Client: The target is 6-carboxy-5,6,7,8-tetrahydropterin synthase from Nosocomiicoccus. The site is a histidine-rich surface made mostly of strands and loops, and the binder is a 93-residue minibinder.

Target sequence: MFYNYEITKEFHFSASHQLDYLPEGHQCKRLHGHNYIVKVTLGSDELNDDGFVTDFGLLKPIKVFIDENLNHRHLNDVFDFKTTSENIAKFFYEKIKNELNMDNVVEVAVSETPKTSARYRELR

Starting binder: GVRMDPEDRAILDEIEAYVEEAEERAAGGASLERVKETRIDVAALVQQLVDEHPALDPANARLAEAYERSRSPQELARGIREALDLVREIFAQ

Here is the predicted structure of the unmutated complex.
């Protein structure tokens, strides 16, 4: 199911983590860092009176959360889940939908590199 | 050969700036936690180089060891410097 209009906002942070449940020898098992990119996509079939899907400024709490909790942090100290890009994408999707009450969130994509991405969305 | 391209050089210069910051923080009496924040920034940049140059992975191992084993800001800053030196050494081969 597609909306007529979609918008995307990018957020960035640097963090380290380790996936210490992985087998010995896997490079992600050891502590390592990433420059993360979080892309939030919102949609709507109609624009509001100002011509927007959503004012990008309404995502400011996401930037504040990232700056206060994730940027320059070790993610294993912040999250109690396996800190894969997939799980981080789901975390942000649920935060935007449930905490910010943005039912029009389409997906969240999380990238550990410019060339790879993990996405979370819910079927409608 | 195995030569640094301009993008690799820019990343390495940025790593150097963070390593200098870690050293300055440690010398200035910053807590271990404050130096750990800088180590995280270095780790992210080193991983960016490792993604393009897997032979640099030993620098990641040194950073992980420094994070896990350092008990003073000075010890941590030294470990961060050593990781940078390892990157330079491997590129020089």
């Amino acid at each position: 199911m597609f909306y007529n209009y979609e918008i995307t906002k990018e957020f960035h942070f640097s963090a380290s983590h380790q996936l210490d449940y992985l087998p010995e020898g896997h490079q992600c098992k050891r502590l390592h860092g990433h420059n993360y990119i979080v892309k939030v996509t919102l949609g709507s079939d109609e624009l509001n009176d100002d011509g927007f899907v959503t004012d990008f400024g309404l995502l400011k709490p996401i930037k504040v959360f990232i700056d206060e909790n994730l940027n320059h942090r070790h993610l294993n100290d912040v999250f109690d889940f396996k800190t894969t890009s997939e799980n981080i994408a789901k975390f942000f999707y649920e935060k935007i939908k449930n905490e910010l009450n943005m039912d029009n969130v389409v997906e969240v994509a999380v990238s550990e590199t410019p060339k790879t991405s993990a996405r979370y969305r819910e079927l409608r | 050969g195995v030569r640094m391209d301009p993008e690799d050089r820019a990343i390495l210069d940025e790593i150097e700036a963070y390593v200098e910051e870690a050293e300055e923080r440690a010398a200035g009496g910053a807590s271990l936690e404050r130096v750990k924040e800088t180590r995280i920034d270095v780790a992210a940049l080193v991983q960016q180089l490792v993604d393009e140059h897997p032979a640099l992975d030993p620098a990641n191992a040194r950073l992980a060891e420094a994070y896990e084993r350092s008990r003073s800001p000075q010890e941590l800053a030294r470990g961060i410097r050593e990781a940078l030196d390892l990157v330079r050494e491997i590129f020089a081969q």

Consultant: All the structures and binding effects here come from computation, and it would take experiments to confirm them.

Client: What does changing the binder's Ala61 to Trp, in helix 3, do?

Consultant: The starting design has no reliable placement on the target, so Ala61's partners are unknown. The new design is predicted to bind more weakly. It cannot be placed either, which leaves the cause open.

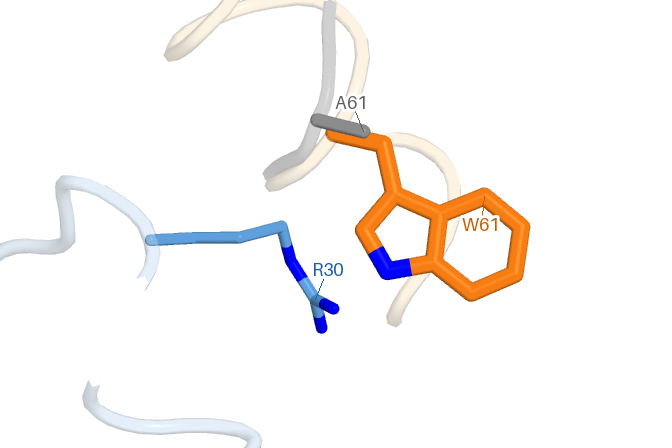
Binder Ala61 to Trp near target Arg30, with the old side chain gray, the new one orange and target residues blue. Here and below, any dashes link polar atoms that lie close in one sampled model; the text goes by what most predictions agree on, which may be fewer bonds.

Client: And Asp57 to Met, in the same helix?

Consultant: Asp57's contacts are equally uncertain. Predicted binding is weaker than for the start, with no trustworthy pose to explain why.

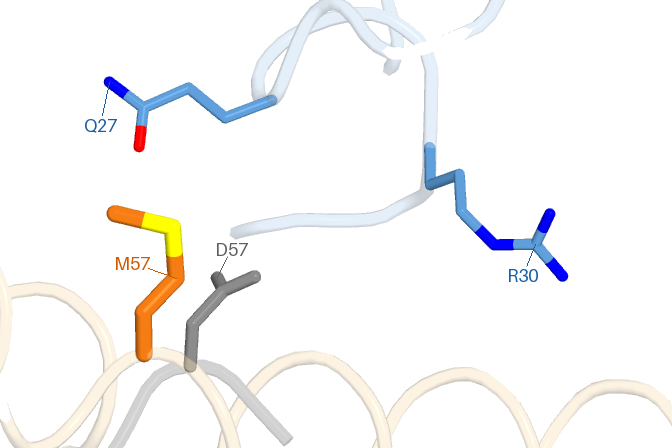
Binder Asp57 to Met, with target Gln27 and Arg30.

Client: What about an aromatic ring there, Asp57 to Tyr?

Consultant: This too is predicted to bind more weakly, and its pose is unresolved. Both replacements remove a short acidic side chain, so its charge or size may matter.

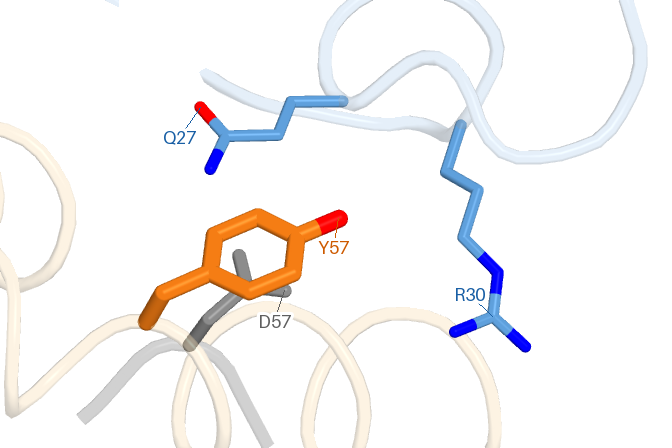
Binder Asp57 to Tyr, with target Gln27 and Arg30.

Client: In helix 2, how does Asp41 to Asn fare?

Consultant: Trading the acid for a similarly shaped amide is expected to weaken binding. Neither version has dependable contacts to compare.

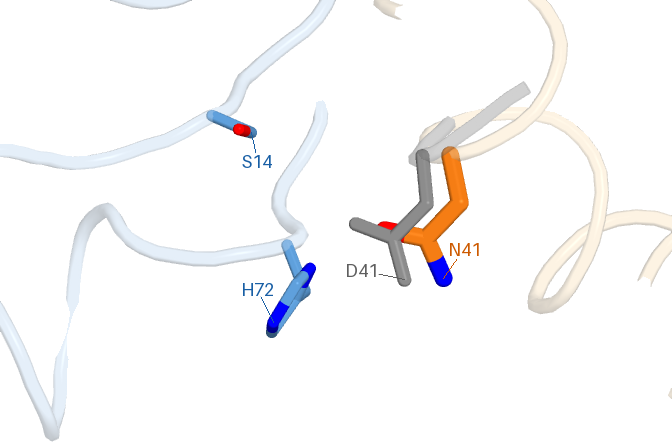
Binder Asp41 to Asn, with target Ser14 and His72.

Client: And Gln47 to Thr, further along that helix?

Consultant: With the shorter, branched side chain, the design is predicted to bind more weakly. The placement is uncertain before and after, so I cannot say why.

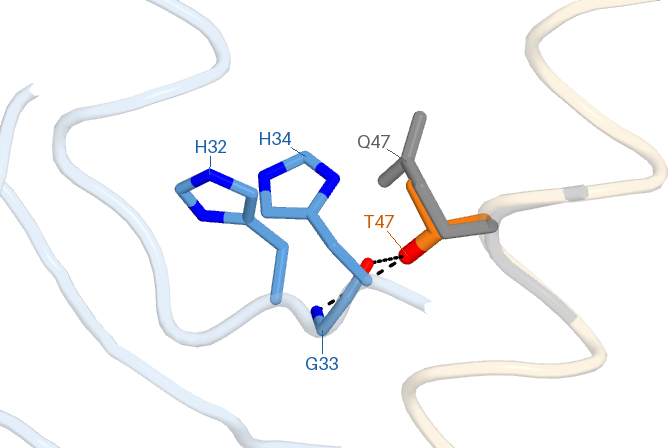
Binder Gln47 to Thr, with target His32, Gly33 and His34.

Client: What about Ala44 to Gln, also in helix 2?

Consultant: The longer, polar side chain gives weaker predicted binding, again without a clear pose. The start remains the best design so far.

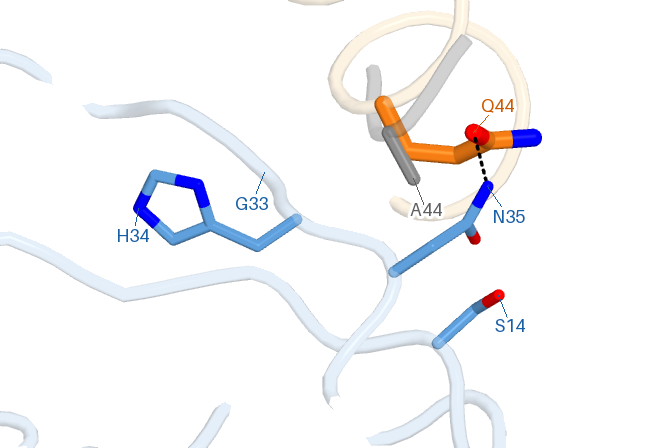
Binder Ala44 to Gln, with target Ser14, Gly33, His34 and Asn35.

Client: A turn away, Ile40 to Val removes just one carbon. What happens?

Consultant: Ile40 has no contacts I can assign. With valine, the design is predicted to bind more tightly, and it now adopts a credible pose, with Val40 against the target's Ser14, Ala15, His72 and Arg73. Valine keeps the branched, hydrophobic character, so its smaller size probably lets helix 2 settle onto the surface. This becomes the best design so far, and Val40 carries forward.

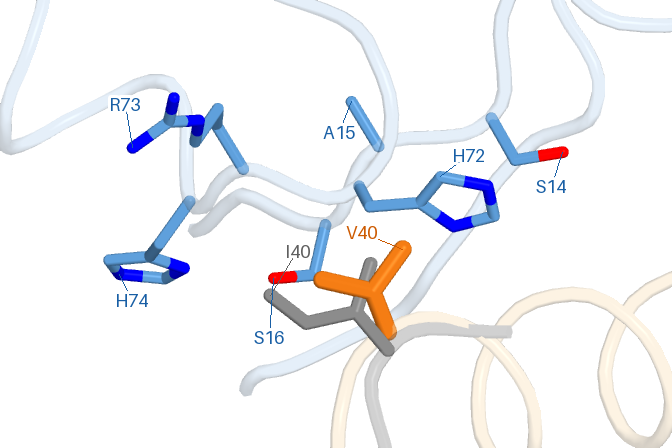
Binder Ile40 to Val, with target Ser14, Ala15, Ser16, His72, Arg73 and His74.

Client: With Val40 in place, what does Asp41 to Asn do?

Consultant: Here Asp41 hydrogen-bonds to the target's His72. The change is again predicted to weaken binding, and the pose becomes uncertain. An amide may be a poorer partner for that histidine than a carboxylate, while still being costly to strip of water.

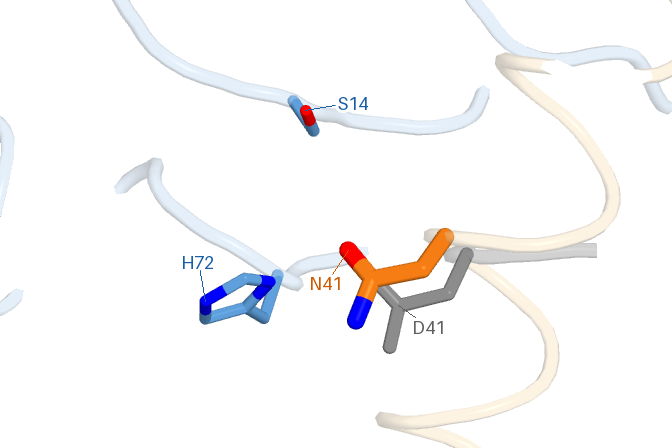
Binder Asp41 to Asn, beside target Ser14 and His72.

Client: And Ala44 to His?

Consultant: Ala44 rests against the target's Gly33 and His34, in a strand. Histidine there is predicted to make binding far weaker than in the best design so far, and no reliable pose remains. Glycine lets a helix approach the backbone closely, so there is probably little room for a ring.

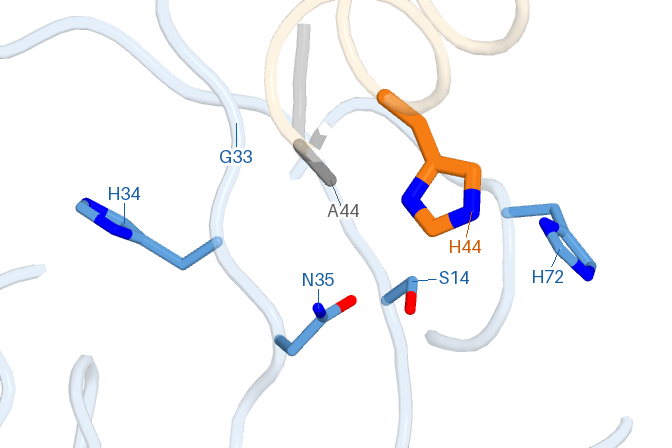
Binder Ala44 to His, with target Ser14, Gly33, His34, Asn35 and His72.

Client: What about Ala44 to Glu, facing that same strand?

Consultant: That design is also predicted to bind far more weakly, and it loses its defined placement. Crowding is a likely cause, perhaps with an added cost for burying a charge.

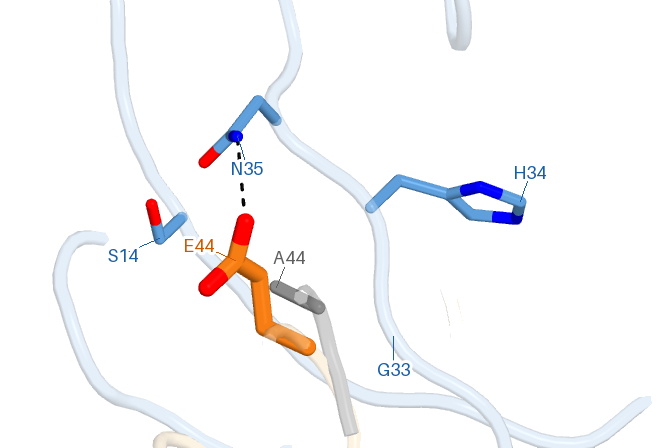
Binder Ala44 to Glu, with target Ser14, Gly33, His34 and Asn35.

Client: How does Asp57 to Glu compare?

Consultant: Asp57 touches and hydrogen-bonds to the target's Gln27, and forms a salt bridge with its Arg30. Weaker binding is predicted for glutamate. It keeps the salt bridge and still touches Gln27, but the hydrogen bond goes. Charge alone seems insufficient, and aspartate's shorter reach may fit better.

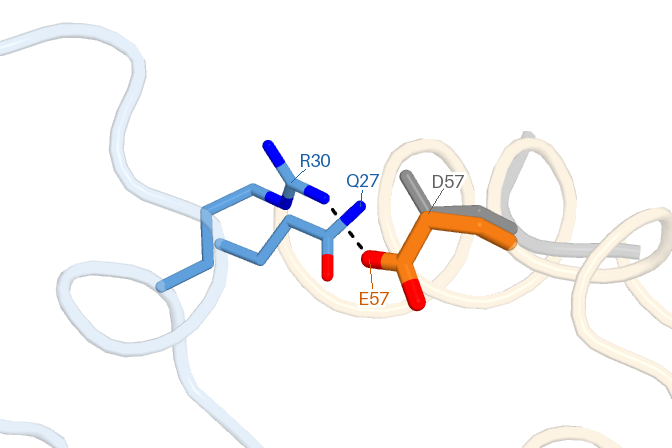
Binder Asp57 to Glu, with target Gln27 and Arg30.

Client: And Ala61 to Gly?

Consultant: Ala61 lies against the target's Arg30. Without its methyl group, the design is predicted to bind far more weakly and cannot be placed with confidence. Glycine probably gives up that packing and loosens the helix. Tryptophan's result in the starting design suggests that bulk is no answer either.

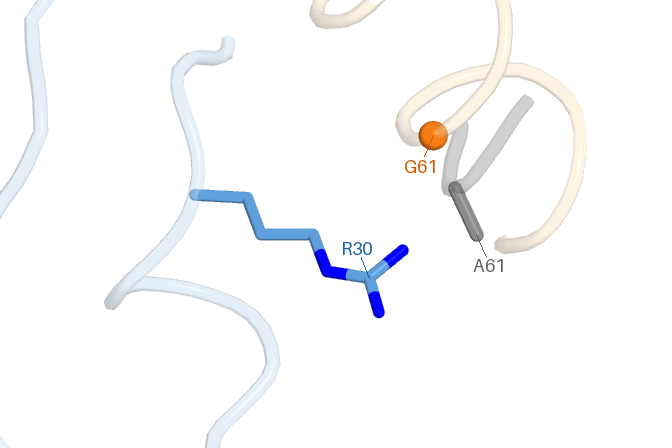
Binder Ala61 to Gly, with target Arg30.

Client: Back in helix 2, what does Arg39 to Phe do?

Consultant: Arg39 leans on the target's His74. The new design is predicted to bind far more tightly. Phe39 meets the target's Leu31 instead, and covering that hydrophobic side chain with a nonpolar ring is a plausible source of the gain.

The wider interface shifts too. The binder's Glu37 now packs against target His72, and its Tyr67 against target His74. Meanwhile binder Ala43 leaves target His32, Ala44 leaves target Gly33, and Asp57 loses its hydrogen bond to target Gln27, so that bond appears dispensable here. With Phe39 and Val40, this is now the best design so far.

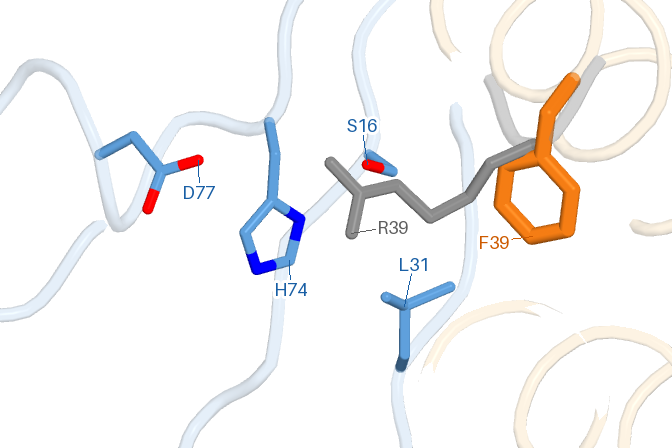
Binder Arg39 to Phe, with target Ser16, Leu31, His74 and Asp77.

Client: From there, what about Ala44 to Val?

Consultant: Ala44 now touches the target's His34. With valine, predicted binding is far weaker. Val44 reaches target Gly33 as well as His34, binder Gln47 gains contact with target His32, and binder Tyr67 hydrogen-bonds to target Asp77. However, the salt bridge from binder Glu52 to target Lys115 disappears. Even modest bulk may shift how the helix sits, in a way that added contacts do not repay.

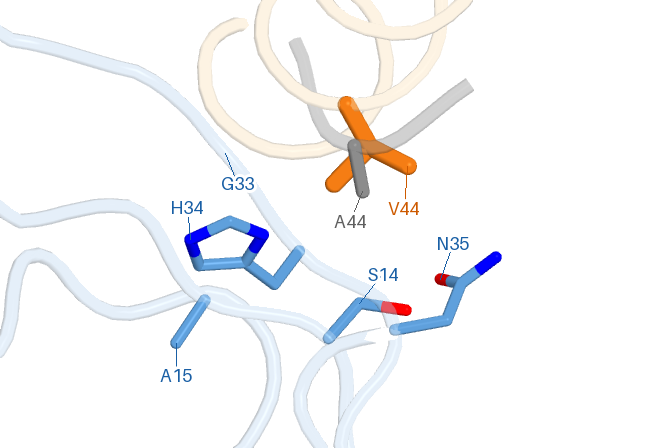
Binder Ala44 to Val, with target Ser14, Ala15, Gly33, His34 and Asn35.

Client: And Asn60 to His, in helix 3?

Consultant: Asn60 only grazes the target's Arg30 and Leu31. This design is predicted to bind far more weakly. On the target, His60 hydrogen-bonds to Arg30 and the Leu31 backbone, and presses against Arg30 and His32. Binder Gln47 also reaches His32, while binder Tyr67 loses target His74. The ring may disturb neighbouring packing, but the contacts do not clearly explain so large a drop.

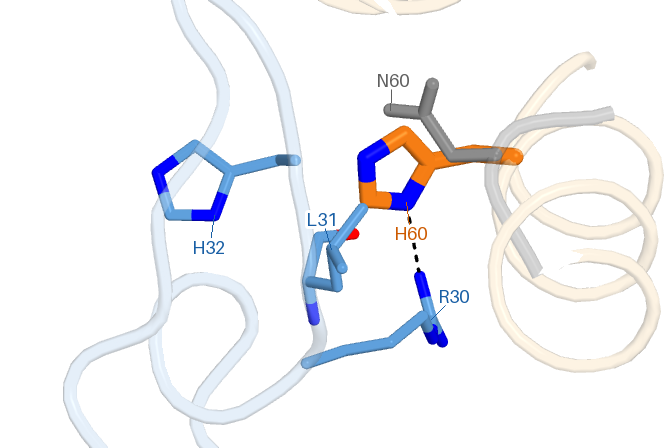
Binder Asn60 to His, with target Arg30, Leu31 and His32.

Client: What does Arg34 to Lys do in the binder's helix 2?

Consultant: Arg34 makes no lasting contact with the target. Predicted binding is essentially unchanged. Lysine keeps the charge and also stays clear of the target, which probably explains it. The change is not kept.

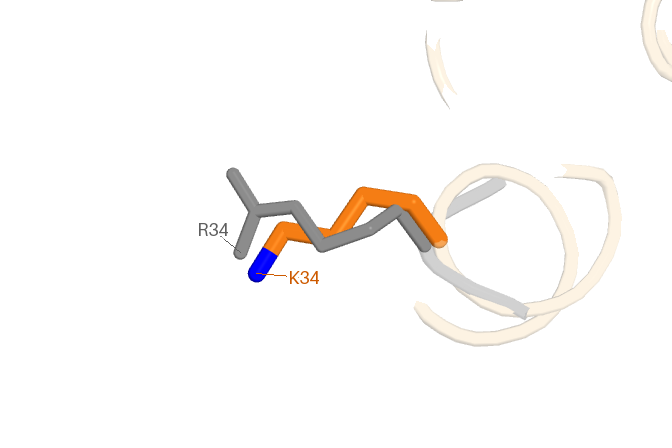
Binder Arg34 to Lys, with no target residue near enough to draw.

Client: And Asp41 to Leu?

Consultant: Asp41 both hydrogen-bonds to and packs against the target's His72. The design is predicted to bind about as tightly as the best design so far. Leu41 keeps the packing without the hydrogen bond, and binder Val40 loses contact with target Arg73. Nonpolar contact may compensate in a way asparagine cannot, although the asparagine designs lack Phe39, so the comparison is imperfect. Asp41 stays.

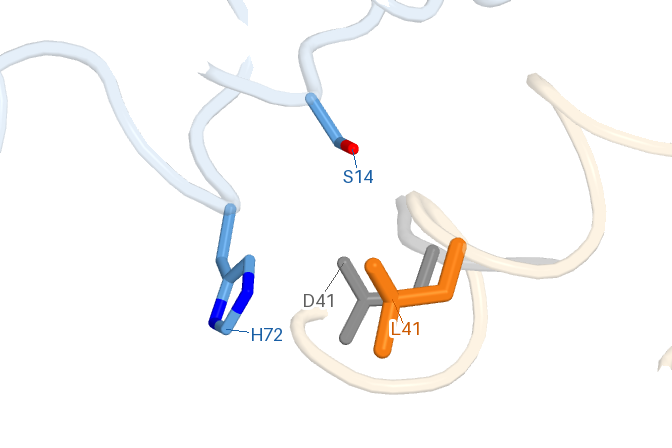
Binder Asp41 to Leu, with target Ser14 and His72.

Client: Which design is best overall?

Consultant: The one combining Ile40 to Val and Arg39 to Phe. It is predicted to bind far more tightly than the start, with a confidently modelled interface.

Its sequence: GVRMDPEDRAILDEIEAYVEEAEERAAGGASLERVKETFVDVAALVQQLVDEHPALDPANARLAEAYERSRSPQELARGIREALDLVREIFAQ

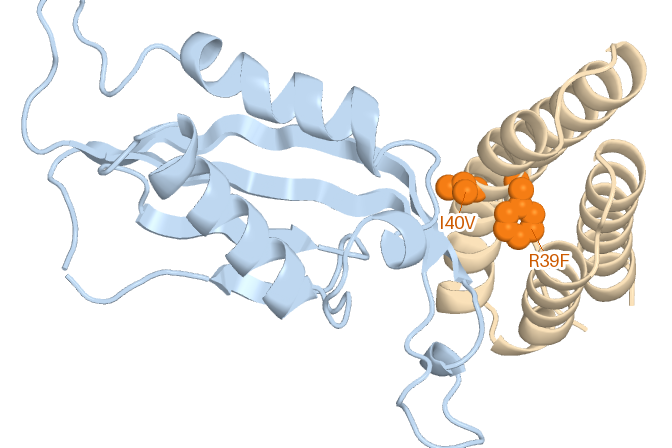
The final complex, with the target pale blue, the binder pale orange and the changed side chains, Phe39 and Val40, as orange spheres.

Client: So what does this target want from a binder?

Consultant: The predictions favor a close-fitting helix 2, with phenylalanine at 39 against the target's Leu31, a compact valine at 40 against its Ser14, Ala15, His72 and Arg73, and alanine at 44 against its His34. Position 41, facing target His72, accepts aspartate or leucine. On helix 3, they favor aspartate at 57 and alanine at 61, both meeting target Arg30.

The modelled interface also includes salt bridges from binder Glu37 and Glu52 to target Arg73 and Lys115, respectively, and a hydrogen bond from binder Gln48 to target Asn35. Binder Gln47 lies against target Gly33, Ala64 against target Arg30, and Tyr67 against target Leu31 and His74. Of these, only Gln47 is changed in any design, so the others' importance is untested.

The predictions argue against enlarging Ala44, replacing Asp57 with a longer side chain, or using asparagine at 41, threonine at 47, histidine at 60, or glycine or tryptophan at 61, though the comparisons made without a reliable pose are less certain. Overall, they favor side chains sized to the surface over those that simply add contacts.